Substituting Residues in a Nanobody against an Aeromonas UPF0033 Domain-Containing Protein

The target is a UPF0033 domain-containing protein from Aeromonas, shown here as the stretch that was modelled: MERVDLRALRCPEPLIRVKLWLREAATGETRELLLSDPGSRRDIPRYLTRMGHHWETCEESADHLHLRVQVCHKELL
The binder is a nanobody, numbered sequentially from its first residue, and its starting sequence is: QVQLVESGGGLVQAGGSLRLSCAASRRTFSDYTIAWFRQAPGKEREFVAKINGSDGSTTYGDSVKGRFTISRDNAEYLVYLQMDSLKPEDTAVYYCAADAMPFGYDYPEAYDYWGQGTQVTVSS

This is the structural model for those sequences.
């Protein structure tokens, strides 16, 4: 499982990188994300939920958030 | 999930006006940032205007500031682009785009959903 460290980046760059990854990723593909920027830690889980992807917290502290993401592209009828 | 449909494009003489409409699905409209971009043949997609979902604030590209107005009708799930004092250089395909986040940016990579585009042609 690939782990991507985004902790050096500031809002909005982590979210943009996640969006770009999701646009190219296949359903079922997984990735772990390391985030530190408070805006990114708030917005990335919210975005993943809005777009229908699965995510869970692996670890969370005052300094960082470690997420596991599984891509789920749902097609509309 | 979000469907965007542009309308209102057409042929107009320089100095004239057009109003473009962007219809979006009602469920997601009020939280999304909606933007207009345009693309002339052989050129990159250019930011025109946006209206943020969170507070309704607006931003305009320098080339259209003072001439174009973006507005939102949440009851009808519509976003409008009123284009006044049109010039031949405004000729382009105009795209409506939506960002799932309530504060949007002025570059295309930030936008998740795009309409098919509507042609605006301004004759001299």
The structures are computed models, and every gain or loss in binding described below is likewise a prediction, not a measurement.

1. The first mutant carries Y32D in CDR1 and A100D in CDR3. In the template, meaning the best-ranked design so far, Y32 makes only slight contact with the target's R50. A100 packs against the target's Y47, and its backbone hydrogen-bonds to R50. The mutant is less likely to bind, by the model, so the starting design remains the template. Neither new aspartate is placed with confidence. Acids near R50 might seem a good match of charge, so charge alone does not explain the result. Replacing the small, nonpolar A100 beside Y47 may contribute, but the two substitutions cannot be separated.

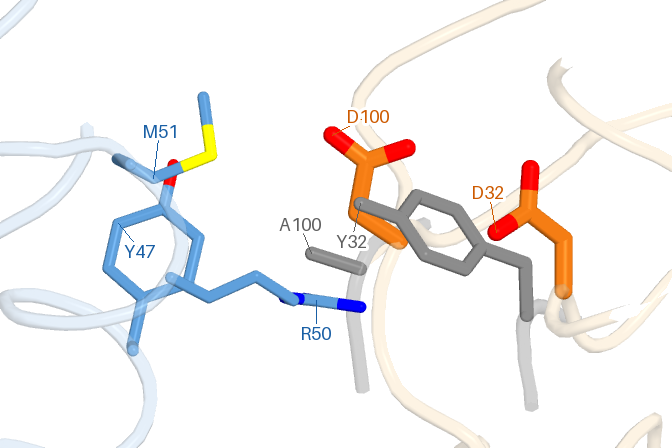
Y32D and A100D near the target's Y47, R50 and M51, with the old side chains in gray, the new ones in orange and the target's residues in blue. Only one of the repeated predictions is pictured each time, with dashes for its possible hydrogen bonds; only those that persist from model to model count as bonds in the text.

2. This mutant has one substitution, D99G, in CDR3. The template's D99 forms a salt bridge, a pairing of opposite charges, with the target's K19. Predicted binding is reduced, and the template is kept. The model gives no reliable placement for G99. Glycine has no charged side chain to offer K19, which probably accounts for the loss. Because D99G is the mutant's sole change, the result can be assigned to this position.

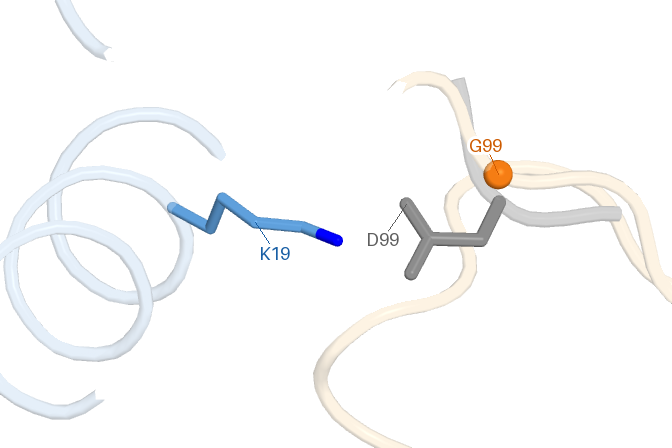
D99G beside the target's K19.

3. Here Y113N replaces an aromatic residue near the end of CDR3 with a small polar one. In the template, Y113 packs against the target's M51. The mutant comes out behind in the prediction, and the template does not change. N113 has no dependable modelled position. The likely reason is that asparagine offers M51 much less nonpolar surface than an aromatic ring does.

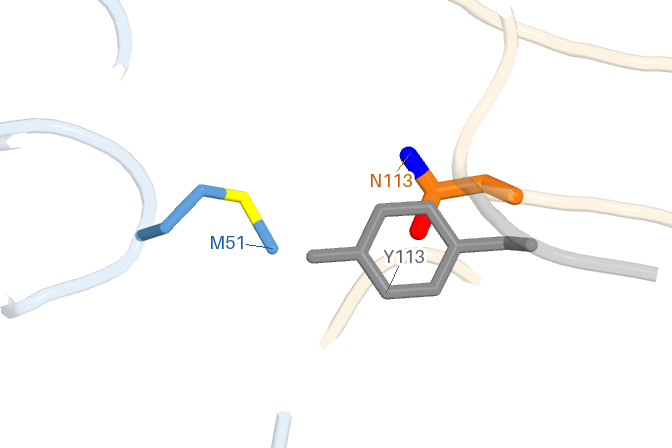
Y113N beside the target's M51.

4. Two CDR3 substitutions come together, Y107F and A110N. Y107 grazes the target's P12, while A110 contributes a backbone hydrogen bond to K19. The mutant is more likely to bind, by the model, and becomes the new template. F107 now packs against P12 and I16. N110 keeps the backbone bond, adds a hydrogen bond to K19 and packs against I16. Elsewhere, D112 loses its salt bridge with K19. The added contacts plausibly outweigh that loss, but the gain belongs to the pair, since neither substitution is tested alone.

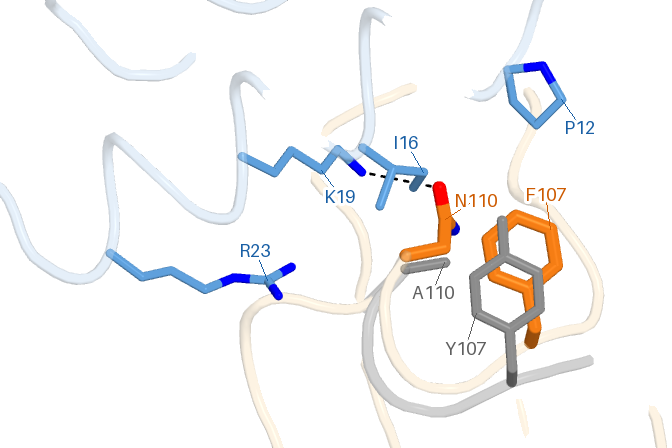
Y107F and A110N near the target's P12, I16, K19 and R23.

5. A100G and N110L are introduced together. In the new template, A100 has its backbone hydrogen bond to R50, and N110 packs against I16 while bonding to K19 in two ways, one through its backbone. Predicted binding is reduced, and the template stays. Neither new residue is confidently placed. Leucine cannot make a side-chain hydrogen bond to K19, which may matter, though A100G could be responsible instead.

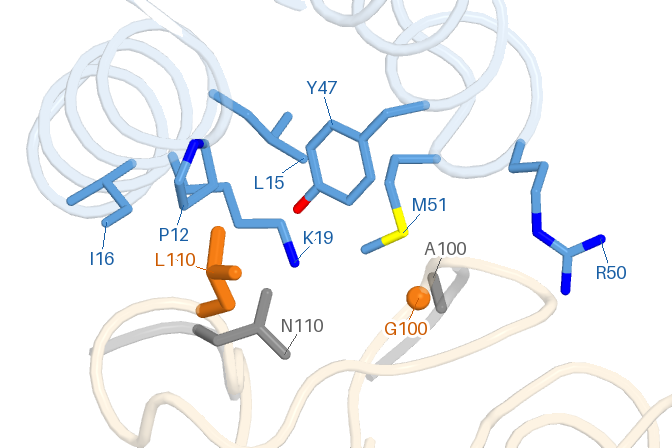
A100G and N110L near the target's P12, L15, I16, K19, Y47, R50 and M51.

6. This mutant combines R26Y in CDR1 with D99I in CDR3. The side chain of R26 hydrogen-bonds to the backbone of the target's L77 and packs against that residue. D99 holds its salt bridge with K19. The mutant falls far behind in the prediction, leaving the template in place. The model settles on no trustworthy position for either new side chain. Isoleucine is uncharged and cannot pair with K19, a probable part of the loss, while the share due to R26Y remains unknown.

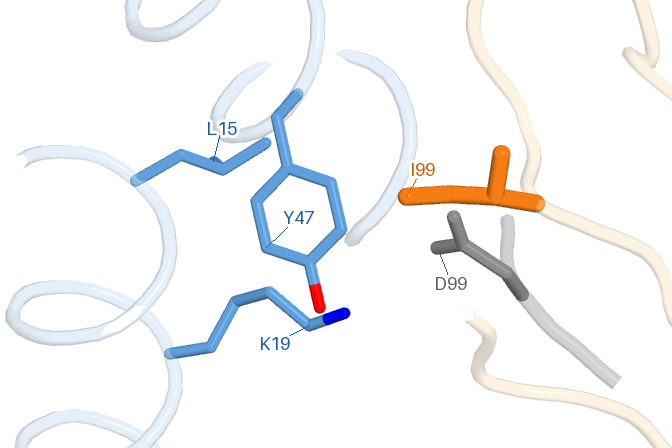
D99I near the target's L15, K19 and Y47.

7. D99Y and Y105R both fall in CDR3. D99 is the partner of K19, and Y105 packs against the target's P12. The mutant is much less likely to bind, by the model, and the template is retained. Both new residues lack a confident placement. Tyrosine removes the negative charge facing K19, and arginine puts a positive charge where an aromatic ring had met a proline. Either change could be costly, and this mutant does not say which matters more.

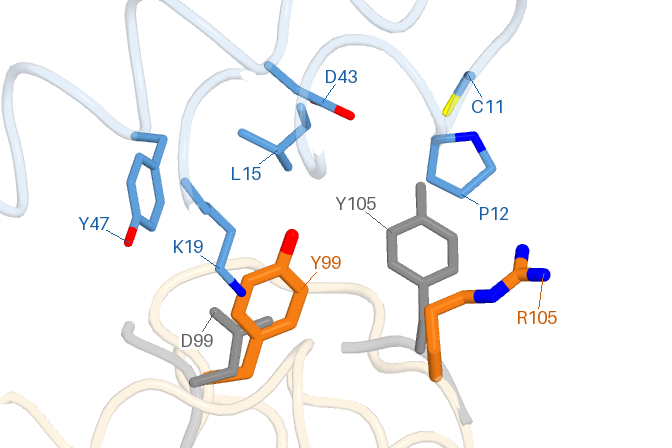
D99Y and Y105R near the target's C11, P12, L15, K19, D43 and Y47.

8. P102A and Y111K are made together in CDR3. P102 has a marginal contact with R50, and Y111 hydrogen-bonds to the target's R23 through its backbone. Predicted binding is greatly reduced, and the template carries on unchanged. Neither replacement can be placed reliably. Lysine brings a positive charge close to the positive R23, so repulsion is a reasonable suspicion, although P102A is not ruled out as a contributor.

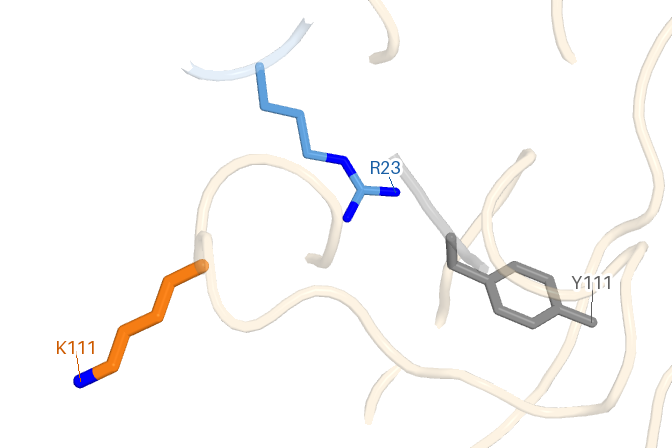
Y111K near the target's R23, with the mutant laid onto the earlier design's pose.

9. The neighbours N110 and Y111 change together, as N110E and Y111F. N110 packs against I16 and hydrogen-bonds to K19, and Y111 gives its backbone hydrogen bond to R23. The mutant comes out behind in the prediction, so the template holds. The modelled positions of E110 and F111 are both uncertain. Glutamate's charge is opposite to that of K19, so simple charge matching would not forecast this result, and the contacts do not explain it.

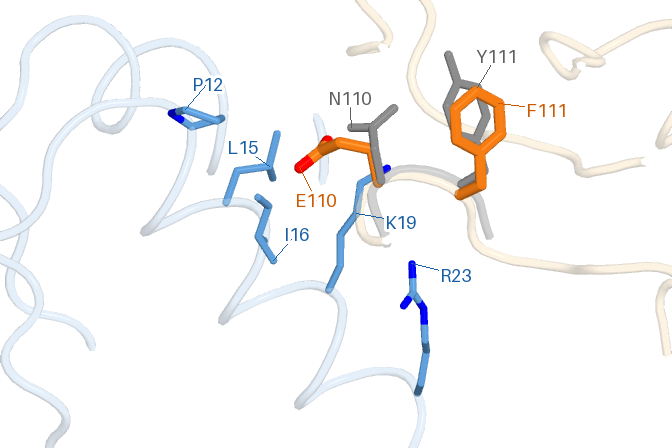
N110E and Y111F near the target's P12, L15, I16, K19 and R23.

10. The single substitution is Y113F. The template's Y113 packs against the target's M51. The mutant comes out ahead in the prediction and is the new template. F113 still packs against M51. Phenylalanine keeps the aromatic ring and drops the polar hydroxyl, which may suit a nonpolar methionine slightly better, though the listed contact is the same before and after.

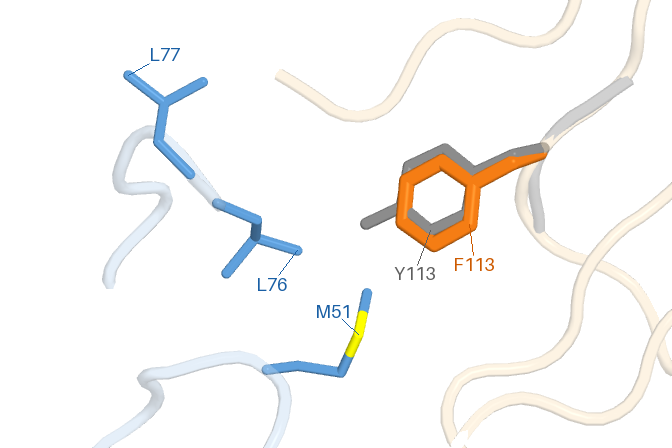
Y113F near the target's M51, L76 and L77.

11. Y111F is now tested alone. As before, Y111 offers R23 a hydrogen bond from its backbone. Predicted binding is essentially unchanged, and the template is not replaced. F111 retains the backbone bond, which suggests that the tyrosine's hydroxyl contributes little here. It also makes N110E the likelier source of the reduction when these two positions changed together, although that comparison used an earlier template.

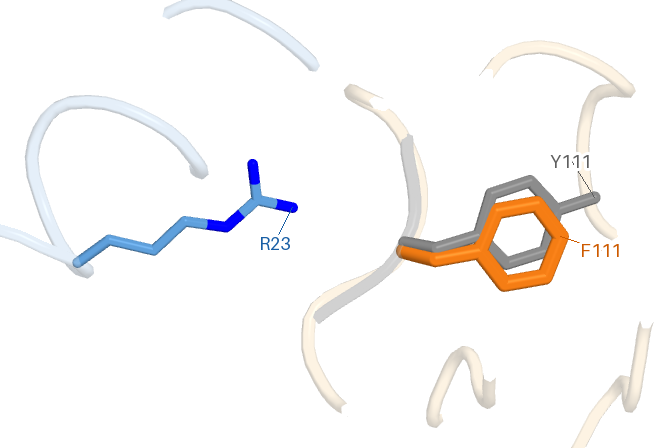
Y111F near the target's R23.

12. The same position receives a glycine, Y111G, with no other change. The residue being replaced makes the backbone hydrogen bond to R23. The mutant is far less likely to bind, by the model, and the template stays as it is. G111 has no confident placement. Since phenylalanine is tolerated here, the loss probably reflects the missing aromatic side chain.

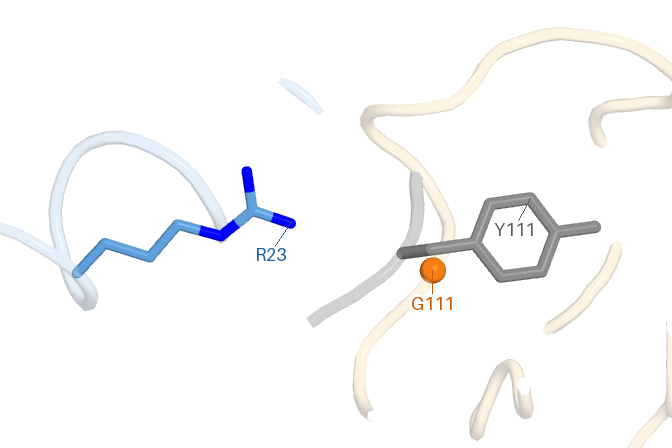
Y111G near the target's R23.

13. Y111Q puts a polar, non-aromatic side chain at this position, again as a lone substitution. The template's backbone hydrogen bond to R23 is the contact at stake. Predicted binding drops sharply, and the template is kept. Q111 nevertheless preserves that bond. Nearby, D112 exchanges its salt bridge with R23 for one with K19 and gains packing on Y47, while M101 loses its packing on R46. These mixed changes do not account for so large a drop. The lost ring is the simplest inference.

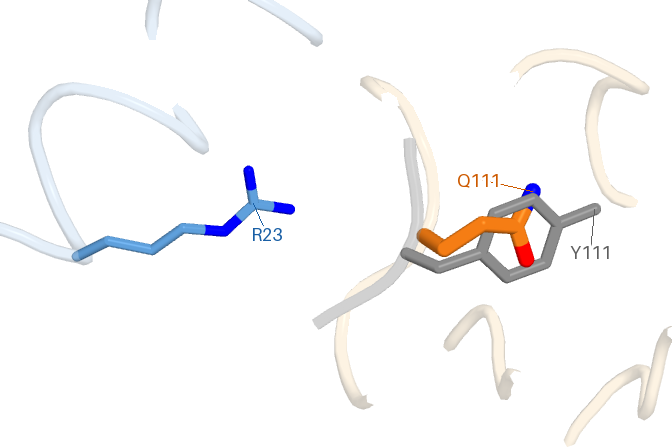
Y111Q near the target's R23.

14. P102E and N110S are combined in CDR3. P102 lightly touches the target's R46, and N110 packs against I16 and hydrogen-bonds to K19 through its backbone and a further bond. The mutant is more likely to bind, by the model, and takes over as the template. E102 forms salt bridges with R46 and R50. S110 keeps only the backbone bond to K19. D112 now also bridges to K19 and packs on Y47, F103 packs on D43, and F107 gives up P12. The acid's pairing with two arginines is a likely source of the gain, but no mutant isolates it from N110S.

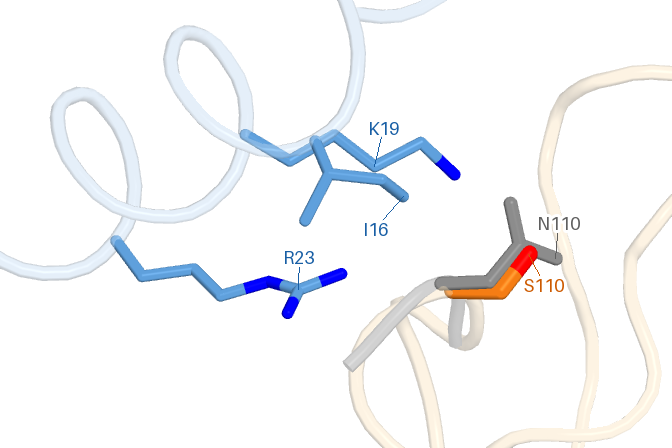
N110S near the target's I16, K19 and R23.

15. M101F and Y105G arrive together. M101 packs against the target's D43, R46 and Y47, and Y105 packs against P12. The mutant lands far behind in the prediction, and the template remains. Neither F101 nor G105 is placed with confidence. Glycine has no side chain to cover P12, which probably hurts, while the effect of the bulkier F101 cannot be judged separately.

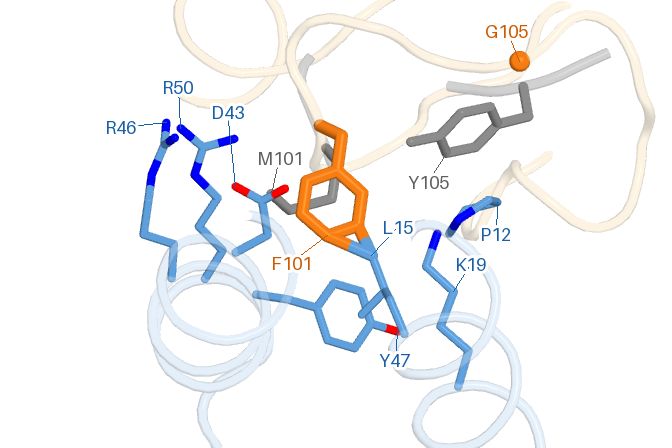
M101F and Y105G near the target's P12, L15, K19, D43, R46, Y47 and R50.

16. This mutant joins two modest substitutions, Y105F and S110T. Y105 packs on P12, and S110 supplies the backbone hydrogen bond to K19. Predicted binding is greatly reduced, so the template is unchanged. Locally the contacts look fuller: F105 packs on C11 and P12, and T110 packs on I16 while keeping its backbone bond. Farther along the loop, M101 loses R46, F103 loses D43 and F107 loses I16. Those losses fit the direction of the result, but not clearly its size, nor do they show which substitution is responsible.

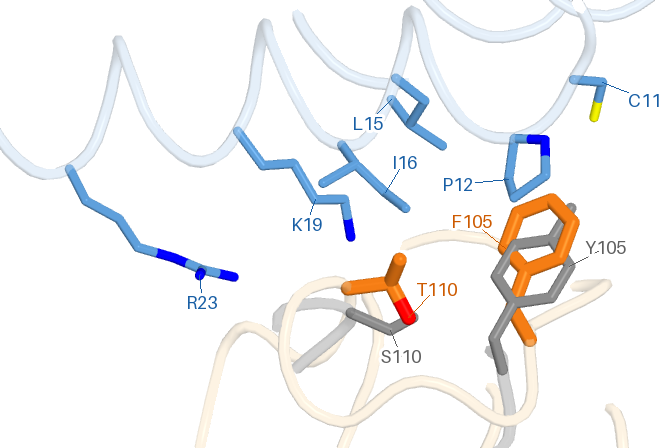
Y105F and S110T near the target's C11, P12, L15, I16, K19 and R23.

17. D99W and F107L are paired. D99 makes the salt bridge with K19, and F107 packs against I16. The mutant is much less likely to bind, by the model, and the template is retained. W99 packs on L15 and Y47, L107 shifts to P12, and Y105 gains C11. In exchange, A100 loses Y47, M101 loses D43, and E109 loses its backbone hydrogen bond to R23. Tryptophan's new packing apparently does not make up for the missing charge pair, though F107L may share the blame.

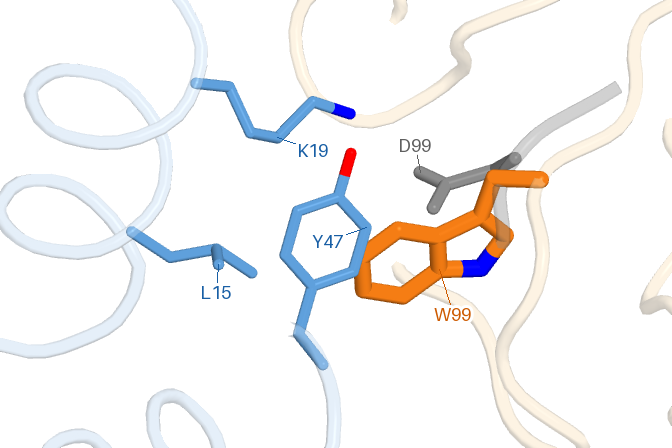
D99W near the target's L15, K19 and Y47.

18. R27A in CDR1 accompanies Y105N in CDR3. R27 has no steady contact with the target, and Y105 packs against P12. Predicted binding falls steeply, and the template stands. A27 also makes no steady contact, while N105 hardly meets P12. F103 loses D43 and F107 loses I16. Asparagine's small polar side chain probably covers the proline poorly, but R27A cannot be excluded as a factor.

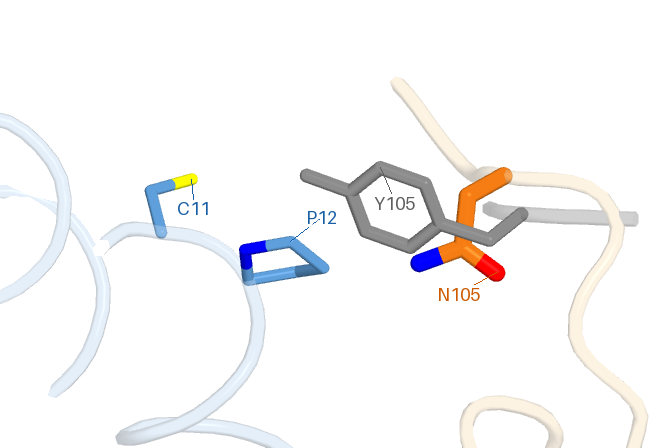
Y105N near the target's C11 and P12.

The best-ranked design is therefore the mutant from paragraph 14. It differs from the starting nanobody by P102E, Y107F, A110S and Y113F, and its predicted binding is far better, with moderate confidence in the modelled interface. Its sequence is: QVQLVESGGGLVQAGGSLRLSCAASRRTFSDYTIAWFRQAPGKEREFVAKINGSDGSTTYGDSVKGRFTISRDNAEYLVYLQMDSLKPEDTAVYYCAADAMEFGYDFPESYDFWGQGTQVTVSS

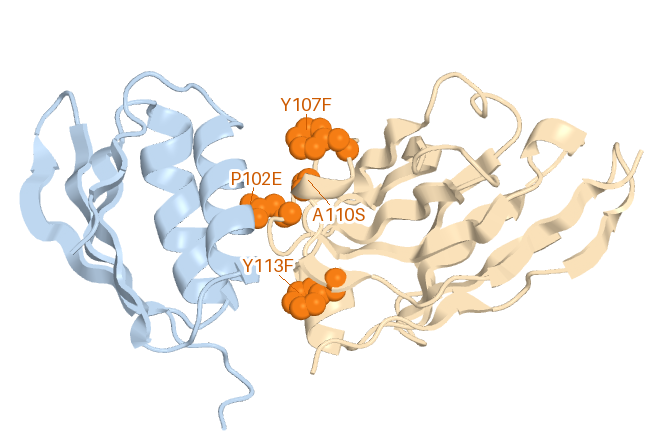
The whole final complex, with the target in pale blue, the binder in pale orange and the side chains that differ from the start as orange spheres.

What this target wants, as far as the predictions go, is a CDR3 that sets acids against its basic helix residues and aromatic rings against its nonpolar patches. Position 99 favors aspartate, facing K19: glycine alone lowers predicted binding, and isoleucine, tyrosine and tryptophan all do badly in combinations. At 102, glutamate looks promising opposite R46 and R50, though its gain came alongside N110S. D112 also bridges to K19 and R23, but it was never varied, so its value is inferred from contacts alone.

Position 113 favors an aromatic residue against M51, with phenylalanine ahead of tyrosine and asparagine behind. Position 111 also favors an aromatic ring: phenylalanine matches tyrosine, whereas glycine and glutamine each cause a large predicted loss. Preserving its backbone bond to R23 is not enough, as glutamine shows. Phenylalanine at 107 appears in a favorable pair and leucine in an unfavorable one, so an aromatic beside P12 and I16 is a reasonable but unproven choice.

Tyrosine is the safest choice at 105, near P12, since arginine, glycine, phenylalanine and asparagine all accompany large losses, though always with a second substitution. Position 110, near K19 and I16, seems to accept small polar residues. Asparagine and serine occur in improved pairs, while leucine, glutamate and even threonine occur in reduced ones. A100 and M101 are best left alone until single substitutions clarify their roles.

The predictions therefore advise against removing the acid at 99, placing a positive charge near R23, or trading the rings at 111 and 113 for small or polar side chains. They also advise against judging a substitution by its own new contacts, because several mutants gained packing locally and still fell far behind.